The target was an iron ABC transporter periplasmic-binding protein from Escherichia coli, possibly just one domain of it. The site was a largely hydrophobic helical surface bordered by loops.

Target sequence: MSLTRRRFTQILASTLFLHHLPSFAQSVKFWASRTLPEAQNITRIVSAGAPADLLLLAVAPEKMVGFSSFDFARQALIPLPEHIRQFPRLGRLAGRASTLSLEGLMALHPDLVVDCGNTDETWISQARQVSEQTQIPWLLLNGKLEQSAEQLTTLGKTLGEEHRAAETSQSRQPLRW

Starting binder, a 79-residue minibinder: DDADDSDFEQFLEIMLIVMEALVKRKDRPLFLFVAEIMEELLKEEGEDGDDEEDEERRKFRKWVLKRLKKLKKRLRESD

Modelled complex:
Amino acid sequence: MSLTRRRFTQILASTLFLHHLPSFAQSVKFWASRTLPEAQNITRIVSAGAPADLLLLAVAPEKMVGFSSFDFARQALIPLPEHIRQFPRLGRLAGRASTLSLEGLMALHPDLVVDCGNTDETWISQARQVSEQTQIPWLLLNGKLEQSAEQLTTLGKTLGEEHRAAETSQSRQPLRW
Amino acid sequence: DDADDSDFEQFLEIMLIVMEALVKRKDRPLFLFVAEIMEELLKEEGEDGDDEEDEERRKFRKWVLKRLKKLKKRLRESD
């Protein structure tokens, strides 16, 4: 008689169990719309939410049209460059409590929208739909800490603001007084 | 229901990521600015505002503050 029949039954049970596992590997590190401009052609960025506000502030504040969530004009005691402190608060595009309409977004004439948050298929589908409806290029970054270098690396490459170029440049200025 | 704890924690984690990049490139004024925002957000509530999940929140807040202290030290020691 065969020991093989018992092993076959165990292999089959293991295979069936794998077919019932939830699909947890669907998150991606980022999603970008099909029509991302080249970095030198991105000069007007709208941030979709507070996490993206801060990522853009770190990478390319000169390309921001404003903040989605922050209003720093009333915080004069904090040493912040005047042009950044004067950024208008435009409202949030992302999340359930959006305060910037799609009409308002299009009136800002952005070259790119940057968002940071969830990158599962539901969120990607929503971002794709809005990007296609508005004809605005879109970048959605994953907000998970385990991918902490990826958000800045992806954003830097997209905008032509890579770490090495910034690290070696003597012309980069910190905050201006 | 305006606040989501997971969204808040994710935001604090993004702030740490940003501050680490600012330390690496020695951007002290912007680092201190982001750090001040984080400290204001992390102001402890009353002793009592966290009866149910407060132990996990306290651990997370302490972890974030510990990370912030380490980043401030790295900034002071960088050249």
């Amino acid at each position: 008689m065969s020991l093989t029949r018992r092993r076959f039954t165990q292999i089959l049970a293991s295979t069936l169990f794998l077919h019932h596992l939830p699909s947890f590997a669907q998150s991606v590190k980022f999603w970008a719309s099909r029509t991302l401009p080249e970095a030198q052609n991105i000069t007007r960025i709208v941030s979709a939410g507070a996490p993206a506000d801060l990522l853009l502030l770190a990478v390319a504040p000169e390309k921001m049209v404003g903040f989605s969530s922050f209003d720093f004009a009333r915080q004069a005691l904090i040493p912040l460059p005047e042009h950044i402190r004067q950024f208008p608060r435009l409202g949030r595009l992302a999340g359930r409590a959006s305060t910037l309409s799609l009409e308002g977004l299009m009136a800002l004439h952005p070259d790119l929208v940057v968002d940071c948050g969830n990158t599962d298929e539901t969120w990607i589908s929503q971002a794709r739909q809005v990007s296609e409806q508005t004809q605005i290029p879109w970048l959605l970054l994953n907000g998970k800490l385990e991918q902490s270098a990826e958000q800045l690396t992806t954003l830097g490459k997209t905008l032509g603001e890579e770490h090495r170029a910034a690290e070696t440049s003597q012309s980069r200025q910190p905050l201006r007084w | 229901d305006d606040a989501d704890d997971s969204d808040f924690e994710q935001f604090l984690e993004i702030m740490l990521i940003v501050m680490e990049a600012l330390v690496k490139r020695k951007d002290r004024p912007l680092f201190l600015f982001v750090a001040e925002i984080m400290e204001e957000l992390l102001k402890e509530e009353g002793e009592d505002g966290d009866d149910e999940e407060d132990e996990e929140r306290r651990k997370f807040r302490k972890w974030v503050l510990k990370r912030l202290k380490k980043l401030k030290k790295r900034l002071r020691e960088s050249d």

The binder's first helix lay across target Pro51, Leu54, Leu55 and Ala58, while its second met target Leu57, Phe72, Ile78 and Leu80. All structures and binding effects described here were computed, not measured. Each replacement was made in the binder, on the best design so far, called the parent.

## Variant 1: Phe11Leu + Val18Lys

With Phe11Leu + Val18Lys in place, the binder was predicted to bind worse. Binder Phe11 had covered target Ala50, Pro51 and Leu54, and Val18 had rested on target Leu54, Leu55 and Ala58. In the new, different pose, Leu11 met target Leu145 and Lys18 had no stable partner. A smaller side chain and a charge probably both suited this nonpolar patch poorly.

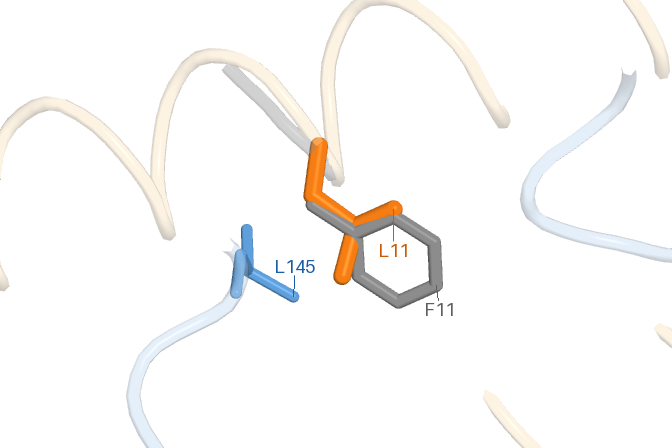
Phe11Leu near target Leu145, with the parent laid onto the new pose; old side chains are gray, new ones orange and target residues blue. Dashes in these pictures mark polar contacts in a single prediction; some don't hold up in repeat predictions, and the text doesn't count them.

## Variant 2: Arg25Tyr + Ile37Thr

Once Arg25Tyr + Ile37Thr was introduced, predicted binding weakened. Binder Arg25 had hydrogen-bonded to the target's Ala58 backbone, whereas Tyr25 bonded to the Arg164 backbone and lay against Ala58, Arg164 and Ala165. Thr37 gave up Ile37's contact with target Phe72 and only grazed Phe70 and Gln75. The pose shifted, costing the first helix contacts with target Leu55, Ala58 and Leu152, which may have outweighed the gains.

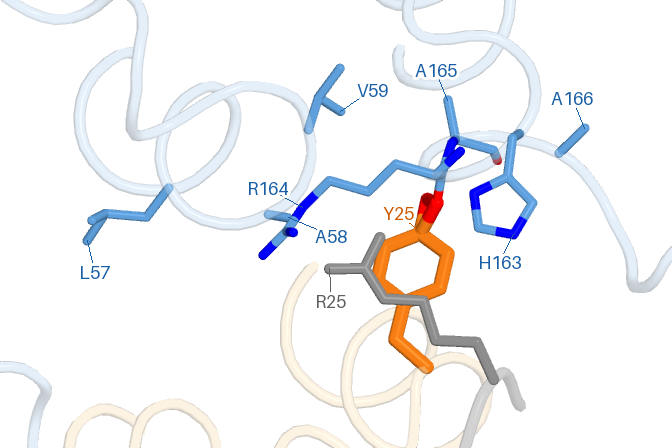
Arg25Tyr with target Ala58, Arg164 and Ala165.

## Variant 3: Pro29Leu + Phe33Val

Pro29Leu + Phe33Val against the parent gave the predicted advantage to the parent. Binder Leu29 settled on target Pro79, which proline had hardly reached. However, Phe33 had spanned target Leu57, Phe72, Ile78 and Leu80, and Val33 kept only the last two as the pose shifted. Valine was plausibly too short for this hollow.

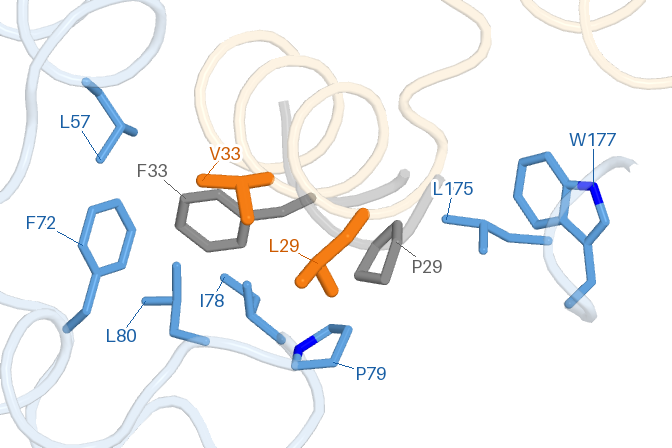
Phe33Val and Pro29Leu with target Leu57, Phe72, Ile78, Pro79 and Leu80.

## Variant 4: Val18Met + Arg25Met

The Val18Met + Arg25Met variant's predicted grip was far looser than before. No reliable pose emerged, so its contacts could not be read. Methionine could not reproduce binder Arg25's hydrogen bond to target Ala58, and it may have been too long for Val18's place against target Leu54 and Leu55.

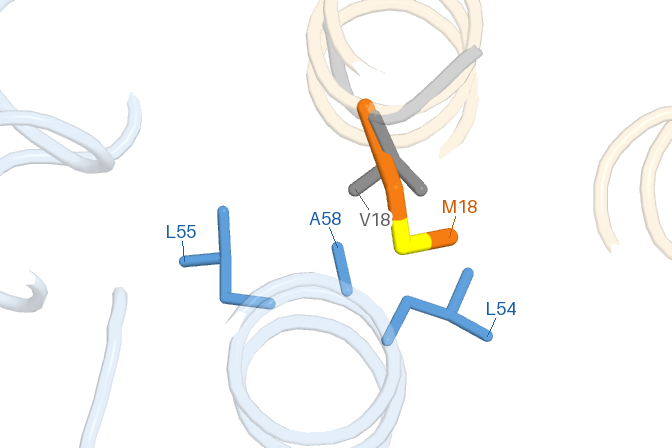
Val18Met with target Leu54, Leu55 and Ala58, the variant laid onto the parent's pose.

## Variant 5: Arg25Ala + Asp27Pro

For Arg25Ala + Asp27Pro, computed binding was far weaker than the parent's. Again the binder could not be placed with confidence. Alanine removed the side chain that bonded to target Ala58. Binder Asp27 had no lasting target contact, but proline could have distorted its loop, so neither replacement could be blamed alone.

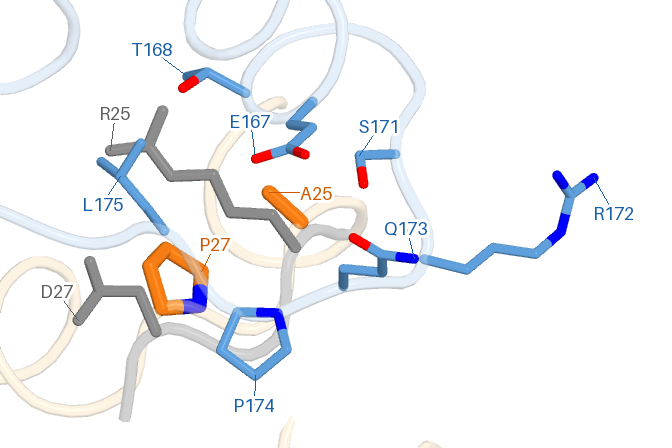
Arg25Ala and Asp27Pro with the target stretch from Glu167 to Leu175.

## Variant 6: Ile37Glu

With Ile37Glu in place, the binder was expected to bind better. Binder Ile37 had simply leaned on target Phe72. Glu37 formed salt bridges with target Arg7 and Arg74, hydrogen-bonded to Gln75 and touched Phe70, so a carboxylate evidently suited this positively charged rim. The pose shifted, bringing binder Phe8 onto the target's own Phe8 and binder Phe11 onto target Ile11. This variant became the parent.

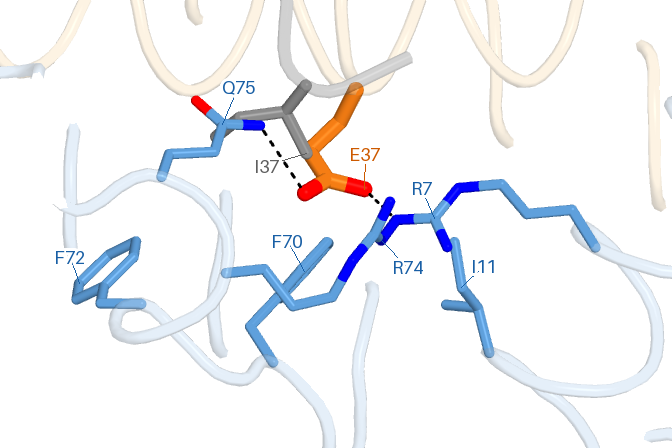
Ile37Glu with target Arg7, Phe70, Phe72, Arg74 and Gln75.

## Variant 7: Phe8Ala + Leu30Phe

Once Phe8Ala + Leu30Phe was introduced, the model gave a weaker binder. Binder Ala8 lost the aromatic contact with target Phe8. Phe30 kept Leu30's partners, target Leu57 and Ile84, and added Leu80 and Pro81. But the pose moved, breaking the binder's Glu37 salt bridge to target Arg7 and its Phe11 contact with target Ile11. Those losses probably mattered more than the added packing.

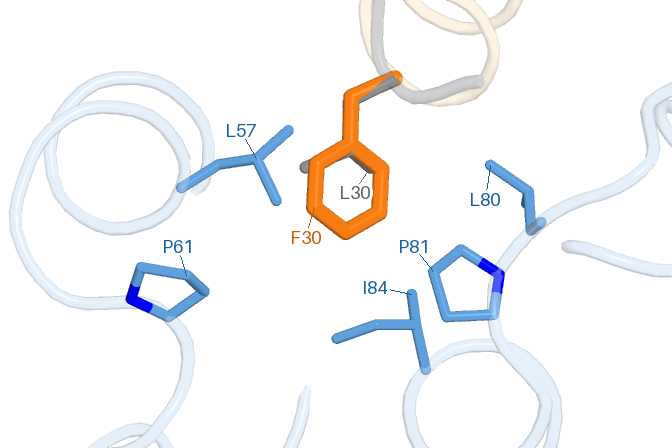
Leu30Phe with target Leu57, Leu80, Pro81 and Ile84.

## Variant 8: Val34Trp

Val34Trp against the parent gave the parent a large predicted advantage. Binder Val34 had touched only target Leu54, while Trp34 also reached Leu57, Phe70 and Phe72. Elsewhere, the binder lost contact between Phe11 and target Ile11, and a hydrogen bond from Lys24 to target Glu167. The bulky ring may have crowded the interface, though the contacts alone did not explain so large a drop.

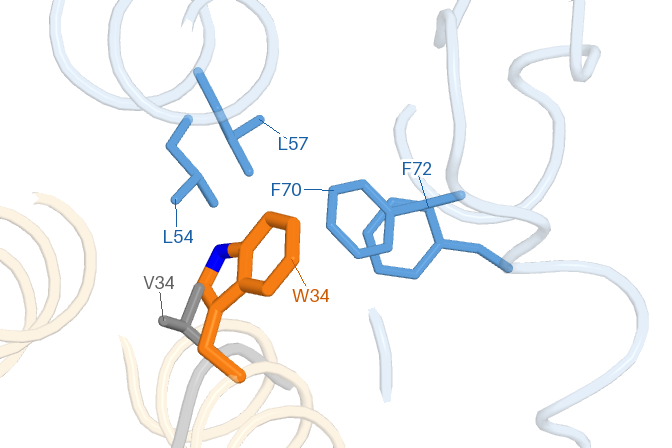
Val34Trp with target Leu54, Leu57, Phe70 and Phe72.

## Variant 9: Leu30His + Glu40Gln

The modelled grip of Leu30His + Glu40Gln was looser than before. Binder His30 stayed on target Leu57 but exchanged Ile84 for Pro61 and Pro81, placing a polar ring in nonpolar surroundings. Glu40 had brushed target Thr4, Arg7 and Arg74, while Gln40 held no persistent contact. Removing a negative charge near those arginines may also have hurt.

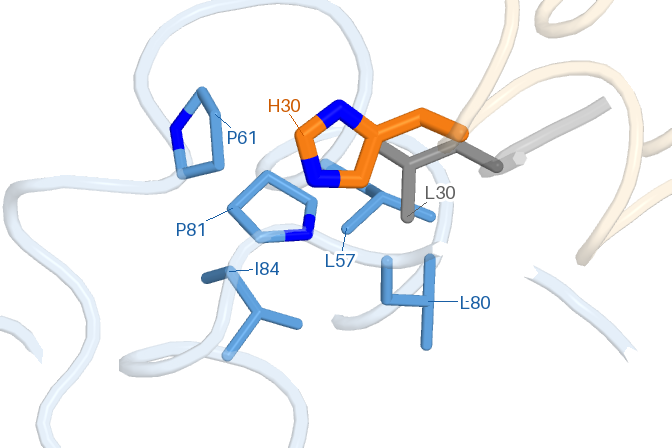
Leu30His with target Leu57, Pro61, Pro81 and Ile84.

## Variant 10: Glu9Met + Ile14Leu

For Glu9Met + Ile14Leu, predicted binding was stronger than the parent's. Binder Glu9 had lacked a steady partner, whereas Met9 lay against target Trp177, a good match for a flexible nonpolar chain. Leu14 kept target Leu54 and traded Leu55 for Pro51. Binder Gln10 also gained a hydrogen bond to the target's Leu145 backbone. Either replacement could have driven the gain, and both were carried forward.

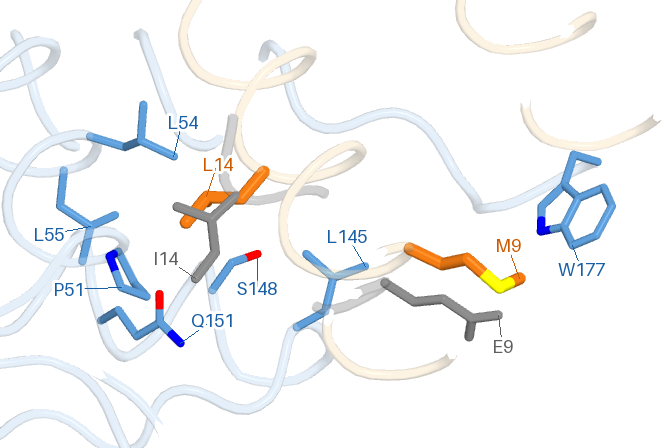
Ile14Leu and Glu9Met with target Pro51, Leu54, Leu55, Leu145 and Trp177.

## Variant 11: Phe33Leu + Glu56Arg

With Phe33Leu + Glu56Arg in place, the binder was predicted to bind about the same. Binder Leu33 retained target Phe72 and Gln75 but lost Phe33's reach to Phe70 and Leu80. Arg56 lay on target Trp177, which Glu56 had only skimmed, and binder Arg25 gained a salt bridge to target Glu167. Gains and losses may have cancelled, and the parent was retained.

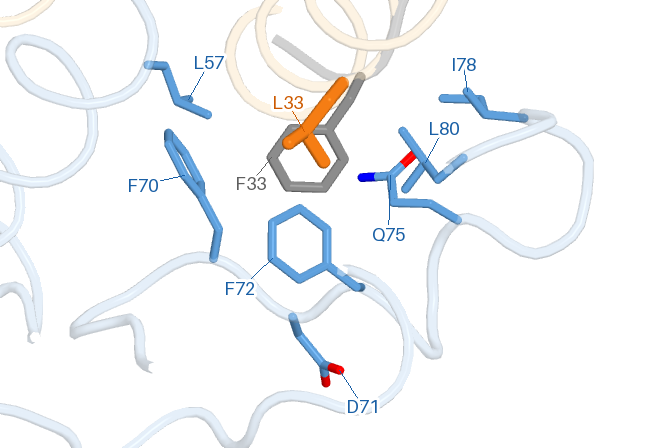
Phe33Leu with target Phe70, Phe72, Gln75 and Leu80.

## Variant 12: Glu13Gln + Ala21Ile

Once Glu13Gln + Ala21Ile was introduced, computed binding tightened. Binder Gln13 gave up Glu13's salt bridge with target Arg176, but packed against Leu145, Arg176 and Trp177 and hydrogen-bonded to the Trp177 backbone. Ala21 had touched target Thr168, while the larger Ile21 reached Ala58 and Leu152, plausibly filling a nonpolar gap. Binder Leu16 and Ile17 also gained target Leu175. The pair, whose effects were not separated, entered the parent.

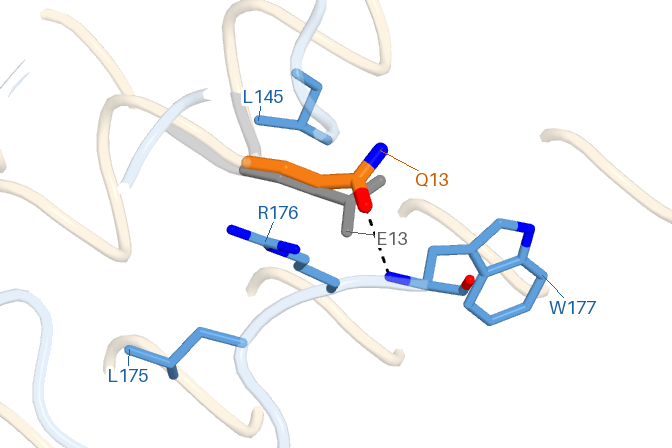
Glu13Gln with target Leu145, Leu175, Arg176 and Trp177.

## Variant 13: Met15Phe + Arg67Asn

Met15Phe + Arg67Asn against the parent left the predicted advantage with the parent. Binder Phe15 found only target Leu54, just as Met15 had. Arg67 had lain along target Gln173 and hydrogen-bonded to the Pro174 backbone, and Asn67 did neither, probably being too short. Binder Phe33 and Glu37 also lost target Phe70.

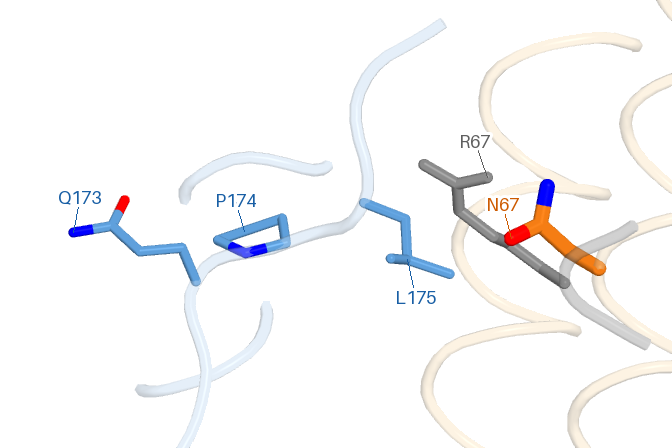
Arg67Asn with target Gln173, Pro174 and Leu175.

## Variant 14: Gln13Phe + Glu44Gln

The Gln13Phe + Glu44Gln variant's expected grip was looser than before. Binder Phe13 still touched target Leu145 and Trp177, but lost Arg176 and, lacking a polar group, the hydrogen bond to Trp177. Glu44 had rested on target Leu3 and Thr4, with a backbone hydrogen bond to Thr4, whereas Gln44 made no steady contact. Either loss could have accounted for the result.

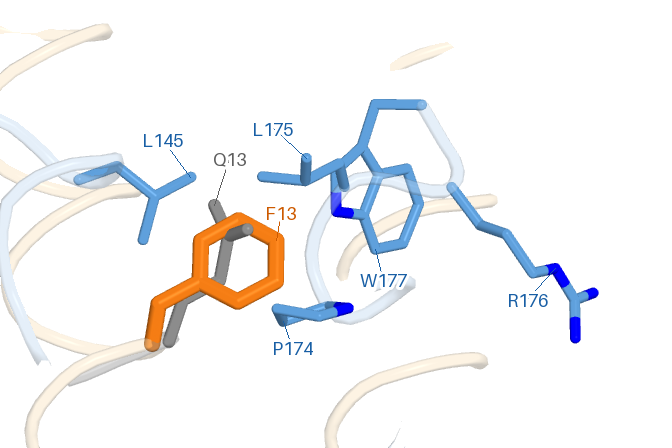
Gln13Phe with target Leu145, Arg176 and Trp177.

## Variant 15: Met15Phe + Glu40Asp

For Met15Phe + Glu40Asp, modelled binding was weaker than the parent's. Binder Glu40 had only brushed target Arg7, and Asp40 formed a salt bridge with Arg74. Phe15 again added nothing beyond target Leu54, while binder Phe11 lost target Phe70, and Gln13 lost target Arg176 and its bond to Trp177. Both Phe15 variants disturbed Gln13, suggesting that the ring unsettled the first helix, though it was never tested alone.

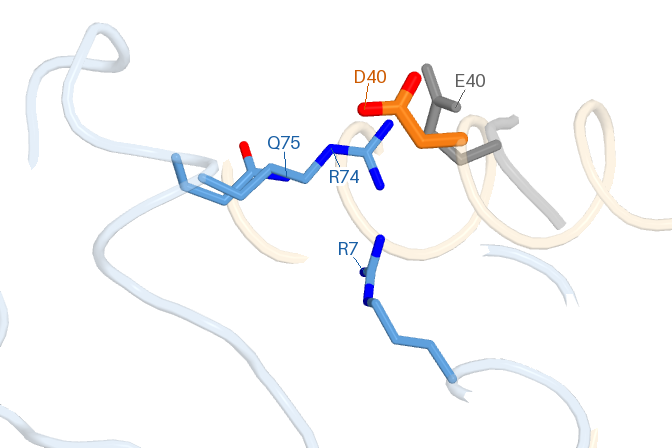
Glu40Asp with target Arg7, Arg74 and Gln75.

## The resulting design and the target's preferences

The best design was variant 12, carrying Glu9Met + Glu13Gln + Ile14Leu + Ala21Ile + Ile37Glu. It was predicted to bind far better than the start, with a confidently modelled interface.

Final sequence: DDADDSDFMQFLQLMLIVMEILVKRKDRPLFLFVAEEMEELLKEEGEDGDDEEDEERRKFRKWVLKRLKKLKKRLRESD

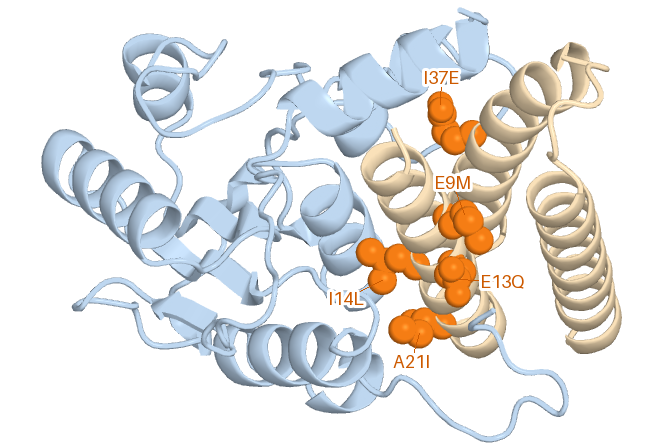
The whole final complex, with the target pale blue, the binder pale orange and side chains differing from the start as orange spheres.

The predictions favored a closely fitted nonpolar core. Binder Phe11, Leu14, Met15, Val18 and Ile21 covered the target surface around Pro51, Leu54 and Ala58, with Leu30 on target Leu57 and binder Phe8 on target Phe8. Position 33 appeared to need a sizeable hydrophobic side chain, phenylalanine or perhaps leucine, while position 34 preferred valine to tryptophan.

Around that core, they favored glutamate at binder position 37 facing target Arg7, the only gain traced to a single replacement. The best design also held the target's tail, Gln173 to Trp177, with binder Met9, Gln13, Trp63 and Arg67, and bonded to the target backbone through Arg25 and Glu44.

They disfavored tryptophan at binder position 34 most clearly. Evidence from paired replacements also argued against phenylalanine at 15, charged or polar side chains at 18 and 30, shrinking the aromatics at 8 and 11, and giving up the hydrogen-bonding residues at 13, 25, 44 and 67. Extra contacts at one position were no guarantee of better predicted binding when established ones were lost elsewhere.